# Mutating a minibinder against an IS200-like transposase

The target is Transposase IS200 like protein, from bacteria.

Target sequence: MVRPLRIEFSGGLYHITSRGNRKEAIYLSDEDRENFLSVLGDTCLKYRWLCHSYCLMTNHYHLLIETPLGNLSKGMRYLNGVYTQKFNTSHKRIGHVLQGRYKSILVEKDSYLLELSRYIVLNPVRARMVEKADEWHWSSYLATSGRVPVPSWLTVDWLLSSFGSN

Starting binder sequence: MSERLRREVAEVRREVLAFLEEHGIPSEAIENAEDNPAIAASLPNLMPQMLLIELEYAAEDDNDEYVERLIAELQSLIRSQ

Predicted structure:
């Protein structure tokens, strides 16, 4: 079966999701989530990605990624591949952790960046995993709201600019 | 999931796809999108498209309570013009 090619170009902004197999978690511990975020940071450095928002659920994740070099597929292969290897090694498993290929939605940055950033970090509240966004440690909410240090690979300057424009 | 809830998921999916088509996103781009080909179209509200993905994940996991909440949220978004 031939899969359609993705549209990748310089400066593309994408909402990205990827999930595990039916009813299977892709994070079994806090260490797994820490490892995922470490690999995400490495991916951002290696592929010059701008990560604007993230949220790690239990069996899937959401990212908001801008690709100045138009290299979404390469960076995604690195991110999911390296994390899969770490997960399998840590849990003495083999095979796929993530189901199929990731899903991506190309979005217009000026119109959607703030709206999508908010929706991404509110997913744990929507799913009733927590009552408030600041109760979920595994999203960018705490960093972008000033409650913890901002990771070097997380891009927050657009948020400060948006508040100033208001 | 119950048969009733499966029918509601299918109905909401049809409503969301029709909404996206009305705003310039062909349903073929969504229906065949296991890899969700990037869509360059600008929408006034991307939340129906994002929440449809979340709905599909919740339905695959038989998370009925979350499915019901996502259906209600999607209906509210696409019916409030």
């Amino acid at each position: 079966m031939v899969r359609p090619l993705r549209i990748e170009f310089s400066g593309g902004l994408y909402h990205i999701t990827s999930r595990g197999n039916r009813k299977e978690a892709i994070y079994l511990s806090d260490e797994d989530r820490e490892n995922f975020l470490s690999v995400l940071g490495d991916t951002c450095l290696k592929y010059r990605w701008l990560c604007h928002s993230y949220c790690l659920m239990t069996n899937h994740y959401h990212l908001l990624i801008e690709t100045p070099l138009g290299n979404l597929s390469k960076g995604m292969r690195y991110l999911n591949g390296v994390y899969t290897q770490k997960f399998n090694t840590s849990h003495k498993r083999i095979g796929h952790v993530l189901q199929g290929r990731y899903k991506s939605i190309l979005v217009e940055k000026d119109s959607y960046l703030l709206e999508l950033s908010r929706y991404i970090v509110l997913n744990p509240v929507r799913a009733r995993m927590v009552e408030k966004a600041d109760e979920w440690h595994w999203s960018s909410y705490l960093a972008t709201s000033g409650r913890v240090p901002v990771p070097s690979w997380l891009t927050v300057d657009w948020l400060l600019s948006s508040f100033g424009s208001n | 999931m119950s048969e009733r809830l499966r029918r509601e998921v299918a109905e909401v999916r049809r409503e969301v796809l029709a909404f996206l088509e009305e705003h310039g996103i062909p349903s073929e781009a969504i229906e065949n999108a296991e890899d969700n080909p990037a869509i360059a179209a600008s929408l006034p509200n991307l939340m129906p498209q994002m929440l449809l993905i979340e709905l599909e994940y919740a339905a695959e996991d038989d998370n009925d309570e979350y499915v019901e909440r996502l259906i209600a949220e999607l209906q509210s978004l696409i019916r409030s013009q």

All structures here, and the effects of all mutations, are computed predictions rather than measurements.

## Helix 3 and its neighbours

Q: Would the binder's D35N/E54Y variant bind less well than the starting design?

A: Yes, far less well, by prediction. Binder Asp35 starts out salt-bridged to target Arg6, while binder Glu54 hydrogen-bonds to target His60 and His62. The variant cannot be placed reliably. A bulky tyrosine may fit poorly against the histidines, but this step does not separate the mutations. The start remains the incumbent, the best design so far, on which each step builds.

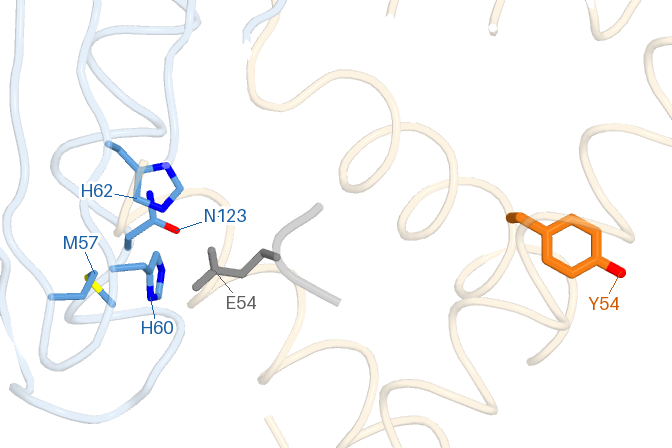
E54Y laid onto the earlier pose near target His60 and His62, with the old side chain gray, the new one orange and target residues blue. Throughout, dashed lines are the polar contacts of just the one model drawn; the text follows the consensus of the predictions, so the two can differ.

Q: Is Y57Q predicted to be affinity-enhancing, affinity-reducing or affinity-neutral?

A: Strongly affinity-reducing in the prediction, so it is dropped. Tyr57, on binder helix 3, lies against target Thr17, Arg19 and His60, hydrogen-bonding to Thr17 and making a backbone hydrogen bond with Arg19. With glutamine, no dependable pose emerges. Glutamine can still form hydrogen bonds, which suggests that the ring's reach and broad surface matter.

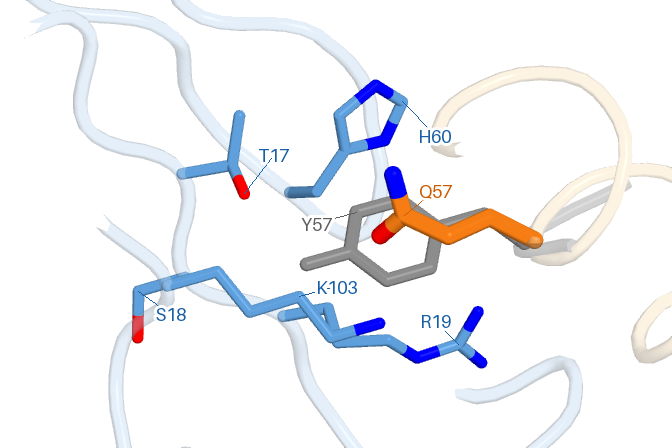
Y57Q beside target Thr17, Arg19 and His60.

Q: What verdict would you give L46H/E56D?

A: Neutral; predicted binding is about flat, and the incumbent stays. Binder His46 rests on target Val107, Tyr112 and Leu116, as leucine does. Shortening binder Glu56 to aspartate removes its salt bridge to target Lys103, while binder Asp35 and Ala40 gain contact with target Leu106. Gains and losses may offset each other.

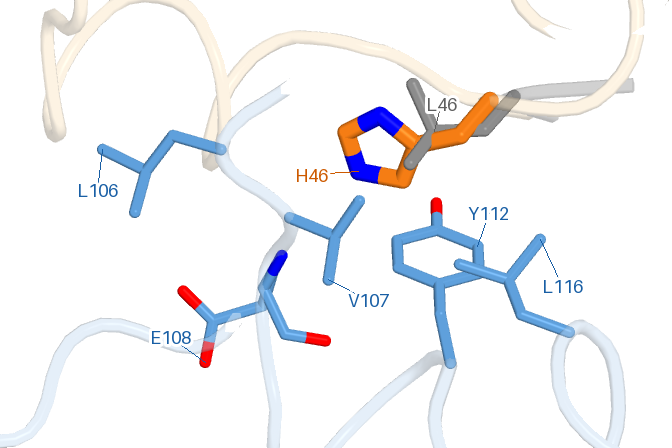
L46H beside target Val107, Tyr112 and Leu116.

Q: Should I expect S42Y/D61Y to boost binding?

A: No, expect a decline; neither mutation is kept. Binder loop residue 42 only grazes target Tyr112, whether serine or tyrosine. Binder Asp61 forms a salt bridge with target Arg19 and hydrogen bonds with Asn59 and the Lys23 backbone. Tyr61 still touches those last two residues and bonds to the target's Glu24 backbone, but the charge pair is gone, a plausible source of the decline.

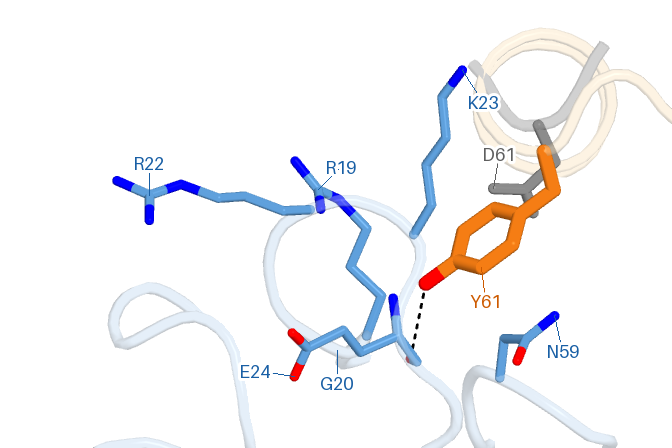
D61Y among target Arg19, Lys23, Glu24 and Asn59.

Q: Can I order N36S/M50A without worrying about losing binding?

A: No, predicted binding drops, and the incumbent stands. Binder residue 36 skims target Ser104 before and after. Binder Met50, however, spans target His15, Ile105, Leu116 and Tyr119, of which alanine reaches only Tyr119. Its lone methyl group probably leaves this largely nonpolar patch underfilled.

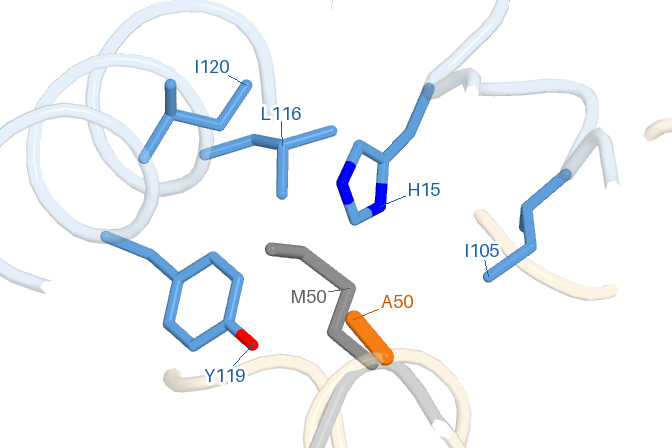
M50A beside target His15, Ile105, Leu116 and Tyr119.

Q: Would the I53A/Y66W variant bind less well than the incumbent?

A: Yes, it is predicted to bind much less well and is discarded. In the incumbent, binder Ile53 covers target Lys103 and Ile105, and Tyr66 on binder helix 4 leans on target Arg126 and Ala127. The variant has no trustworthy placement. Lost packing from alanine, crowding from tryptophan, or both could be responsible.

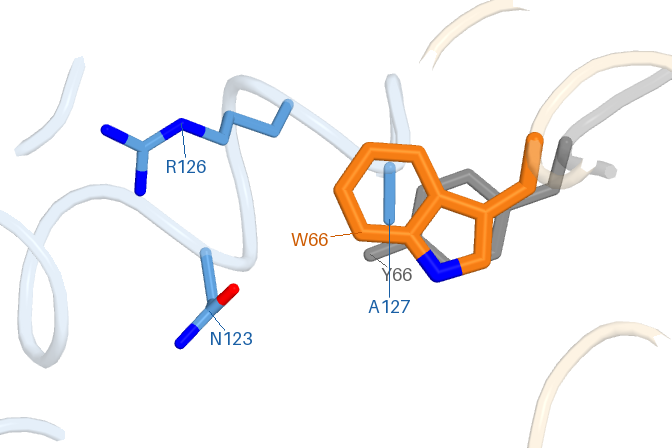
Y66W near target Asn123, Arg126 and Ala127.

## Where the loop enters helix 3

Q: How would you categorise A41R/L46I: enhancing, reducing or neutral for affinity?

A: Affinity-enhancing, by prediction, and it becomes the incumbent. Binder Ala41 has no stable partner, whereas Arg41 just reaches target Glu108. Binder Ile46 keeps leucine's contacts with target Val107, Tyr112 and Leu116. Charge attraction or a better-fitting branched side chain might help, but the contacts change too little to settle it.

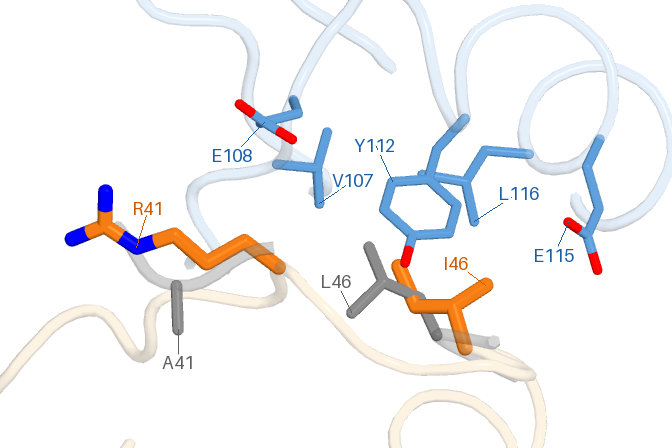
A41R/L46I near target Val107, Glu108, Tyr112 and Leu116.

Q: What is your verdict on adding M47L?

A: Favourable; modelled binding goes up, and Leu47 is carried forward. Both methionine and leucine sit against target Tyr119. Elsewhere, binder Pro37 gains contact with target Tyr14 and Leu106, while binder Glu65 loses its salt bridge to target Arg128. The less flexible leucine may provide similar packing with less ordering needed on binding.

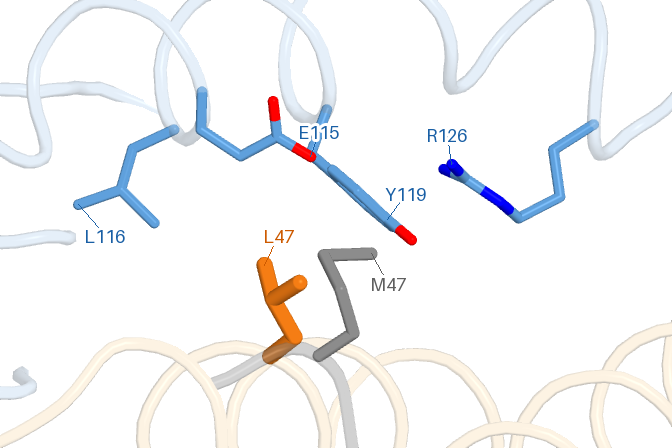
M47L beside target Leu116 and Tyr119.

Q: Should I expect a boost from R41N/Q49L?

A: Yes, a boost is predicted, and both mutations join the incumbent. Going into this step, binder Arg41 has a salt bridge with target Glu108. Asn41 gives that up but nestles against target Val107 and Glu108, hydrogen-bonds to the Glu108 backbone and makes a backbone hydrogen bond with Tyr112. Binder Leu49 meets target Ile105 as glutamine does, now with a wholly nonpolar side chain. Binder Ala33 also gains a backbone-to-backbone bond with target Ser104. A better-seated loop and a better hydrophobic match could both contribute.

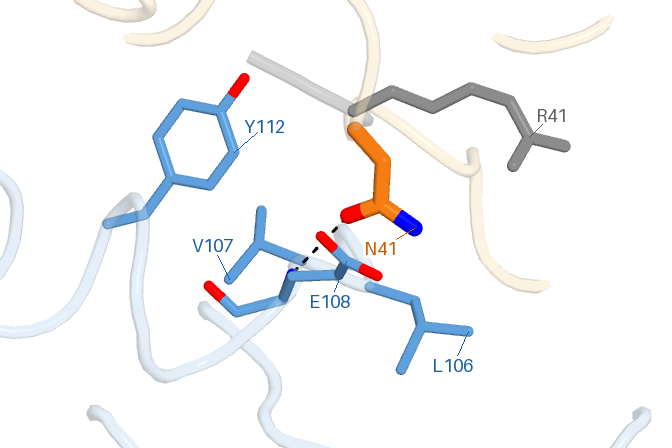
R41N beside target Val107, Glu108 and Tyr112.

## The flanking helices and the loop

Q: Can I order E34N/L70F without putting binding at risk?

A: No, computed binding falls sharply, so the pair is rejected. Glu34, on binder helix 2, lies along target Arg101 and Lys103 and has a backbone hydrogen bond with Arg6. Asn34 merely brushes target Arg101 and Tyr102. On binder helix 4, Phe70 retains leucine's contact with target Arg126, but binder Tyr66 loses its own. Removing an acid from basic surroundings may hurt, as may the extra bulk on helix 4.

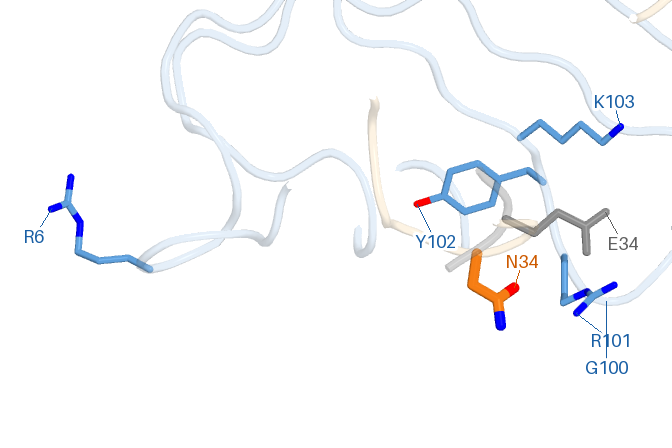
E34N among target Arg6, Arg101, Tyr102 and Lys103.

Q: Would D35N on its own bind less well than the incumbent?

A: Yes, less well in the prediction, so Asp35 stays. This binder aspartate has only glancing contact with target Arg6 and Arg101, and asparagine has equally faint contact with target Ser73. Yet binder Ala33 loses its bond to target Ser104, and binder Asn41 its hold on target Val107 and the Glu108 backbone. The negative charge may help position the whole segment near the arginines.

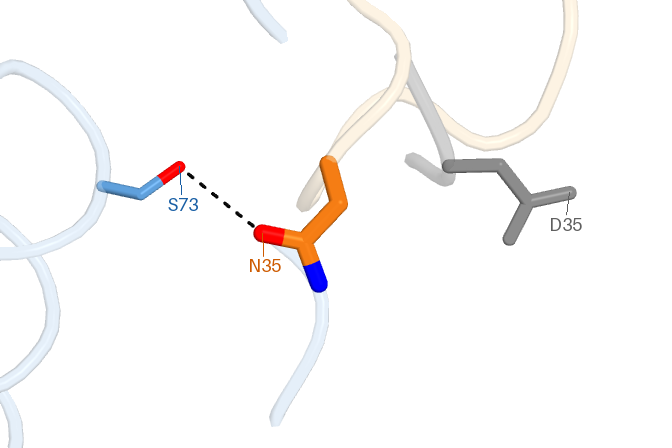
D35N near target Ser73, with the old binder laid onto the new pose.

Q: Does D35L/L43F count as affinity-enhancing, affinity-reducing or affinity-neutral?

A: Affinity-reducing, by a large predicted margin; the incumbent holds. Binder Phe43 preserves leucine's backbone hydrogen bond with target Tyr112. Binder Leu35 leaves the target's arginines and hardly reaches Leu106, while binder Glu34 comes away from target Arg101 and Lys103. This again suggests a positioning role for Asp35, although phenylalanine may add to the loss.

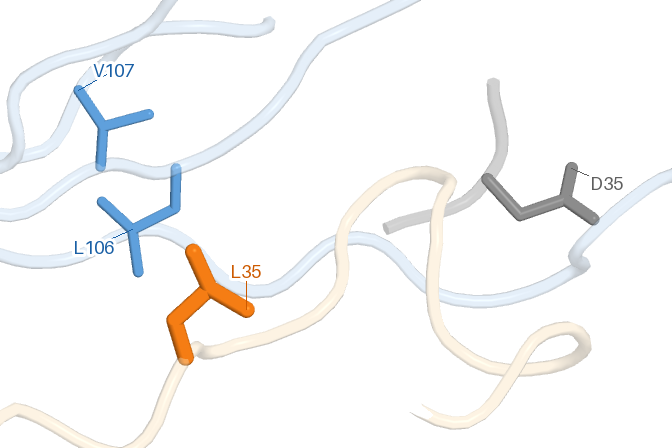
D35L near target Leu106 and Val107, with the old binder laid onto the new pose.

Q: What verdict does D35L/N41D earn?

A: Very unfavourable; predicted binding goes far down, and neither is retained. Binder Leu35 only skims target Ser104. Asp41 loses the packing and hydrogen bonds of binder Asn41 and puts a negative charge close to target Glu108. Repulsion there probably compounds the cost of replacing Asp35.

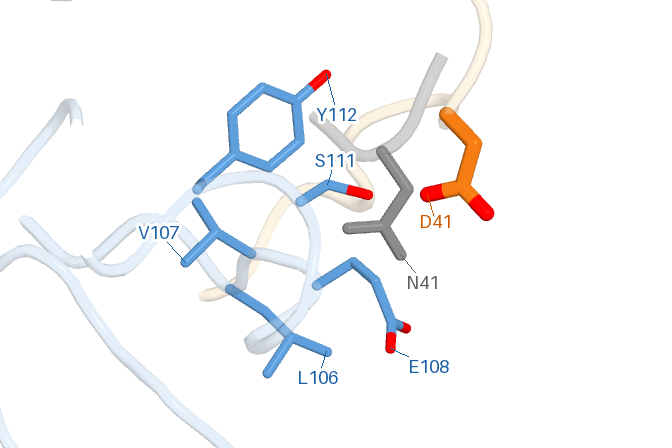
N41D beside target Val107, Glu108 and Tyr112.

Q: Should I expect N36W/A38Y to improve binding?

A: No, expect a steep decline, leaving the incumbent in place. Binder Asn36 touches target Ile7 and hydrogen-bonds to its backbone, while the backbone of binder Ala38 pairs with those of target Ser104 and Leu106. Trp36 scarcely meets target Ser104, and Tyr38 finds no lasting partner. The large rings probably stop the loop from lying close along the target's strand.

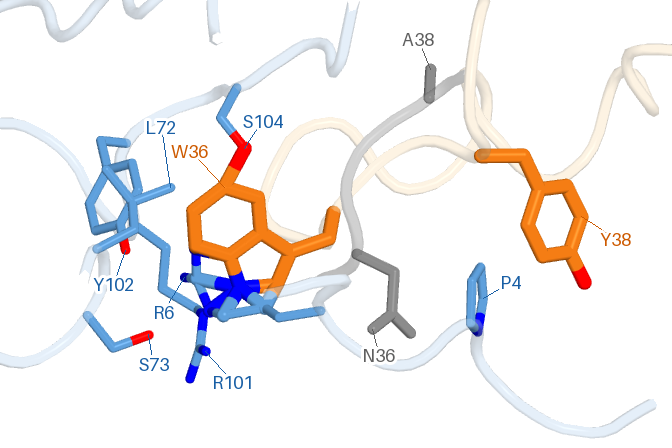
N36W/A38Y near target Arg6, Arg101, Tyr102 and Ser104.

Q: Can I order A40T and count on keeping binding?

A: No, binding is expected to drop, so alanine stays. Binder Ala40 makes backbone hydrogen bonds with target Leu106 and Tyr112, whereas Thr40 keeps only a light touch on Leu106. Binder Ala33, Pro37 and Asn41 lose contacts too. Even threonine's modest branching seems to disturb this closely fitted loop.

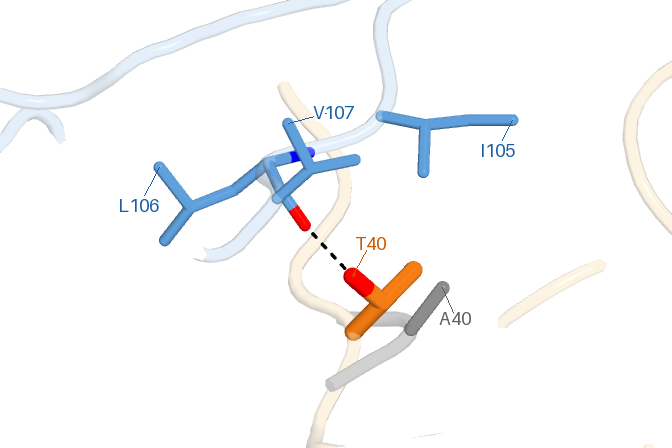
A40T beside target Ile105, Leu106 and Val107.

## Along the face of helix 3

Q: Would the I46R variant bind less well than the incumbent?

A: Yes, modelled binding is far weaker, and it is set aside. Binder Ile46 now sits against target Tyr112, Glu115 and Leu116. Arginine makes no salt bridge with Glu115, instead lying on target Ile105, and the binder loop's contacts rearrange. Since histidine appears tolerated in an earlier step, arginine's length and full charge are likelier problems than polarity alone.

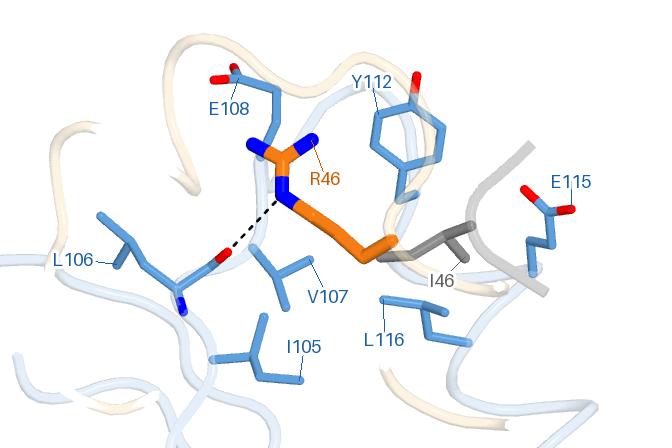
I46R among target Ile105, Tyr112, Glu115 and Leu116.

Q: Which category fits Y57E/Y66F: enhancing, reducing or neutral?

A: Reducing, with a large fall in predicted affinity, so both binder tyrosines stay. Tyr57 normally lies across target Thr17, Arg19 and His60, and Tyr66 against target Arg126 and Ala127. Glutamate might seem a partner for Arg19, but no reliable complex results. Y66F removes only a hydroxyl, so, given Y57Q, losing the ring at 57 is the likelier cause.

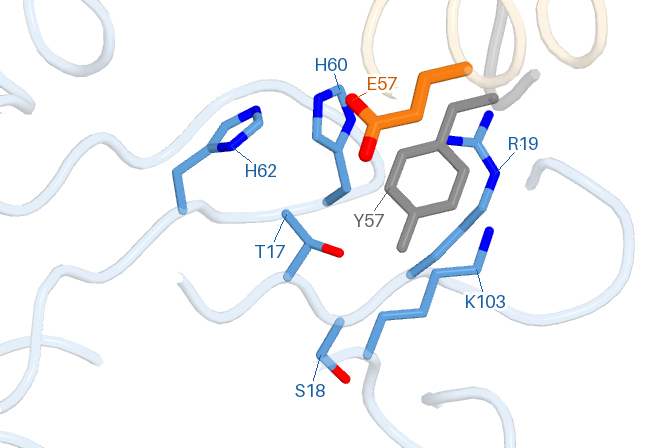
Y57E beside target Thr17, Arg19 and His60.

Q: How would you judge E54R?

A: Strongly unfavourable; computed binding plunges, and Glu54 is kept. This binder glutamate hydrogen-bonds to target His60 and His62, and with arginine the pose becomes too uncertain to read. Together with the step containing E54Y, this suggests that the histidines suit a carboxylate better than a larger, uncharged or positive group.

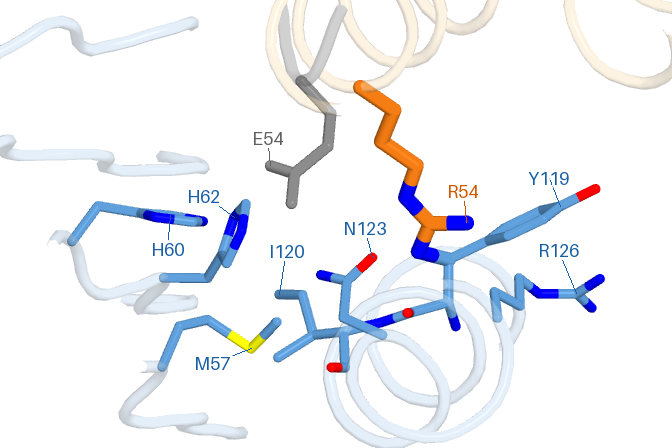
E54R near target His60, His62 and Tyr119.

## What this target wants from a binder

The best design overall carries A41N/L46I/M47L/Q49L relative to the start. It is predicted to bind far better, with a confidently modelled interface.

Final binder sequence: MSERLRREVAEVRREVLAFLEEHGIPSEAIENAEDNPAIANSLPNILPLMLLIELEYAAEDDNDEYVERLIAELQSLIRSQ

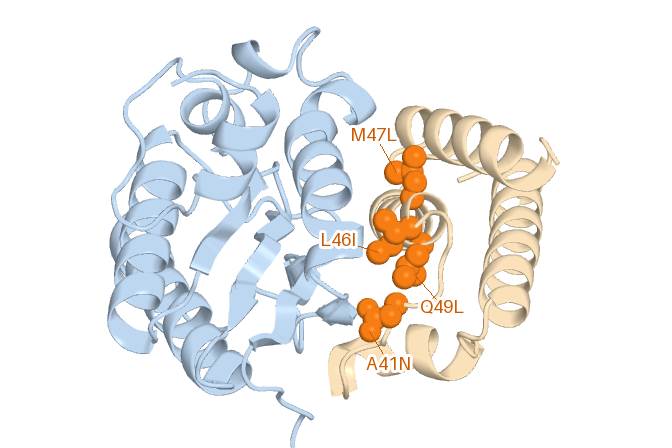
The whole final complex, with the target pale blue, the binder pale orange and side chains that differ from the start as orange spheres.

The predictions favour a binder whose helix 3 begins with nonpolar side chains. Its Ile46, Leu47, Leu49, Met50 and Ile53 cover the target surface around Ile105, Tyr112, Leu116 and Tyr119, although only Leu47's benefit is isolated. Farther along, they favour binder Glu54 facing target His60 and His62, binder Tyr57 across target Thr17 and Arg19, and acids at binder positions 60 to 62 facing target Arg19, Arg22 and Lys23. Binder helix 4 adds Tyr66, Leu70 and Glu73 around target Arg126.

Ahead of helix 3, the predictions favour acids at binder positions 34 and 35, alanines at 38 and 40, and asparagines at 36 and 41, with the loop's backbone paired to the target strand at Ser104 and Leu106. They argue against adding bulk where those backbones meet, placing an acid beside target Glu108, putting arginine at binder position 46, or replacing binder Glu54 or Tyr57. Trimming binder Met50 or Ile53 to alanine also looks costly, though each is tested only alongside another mutation.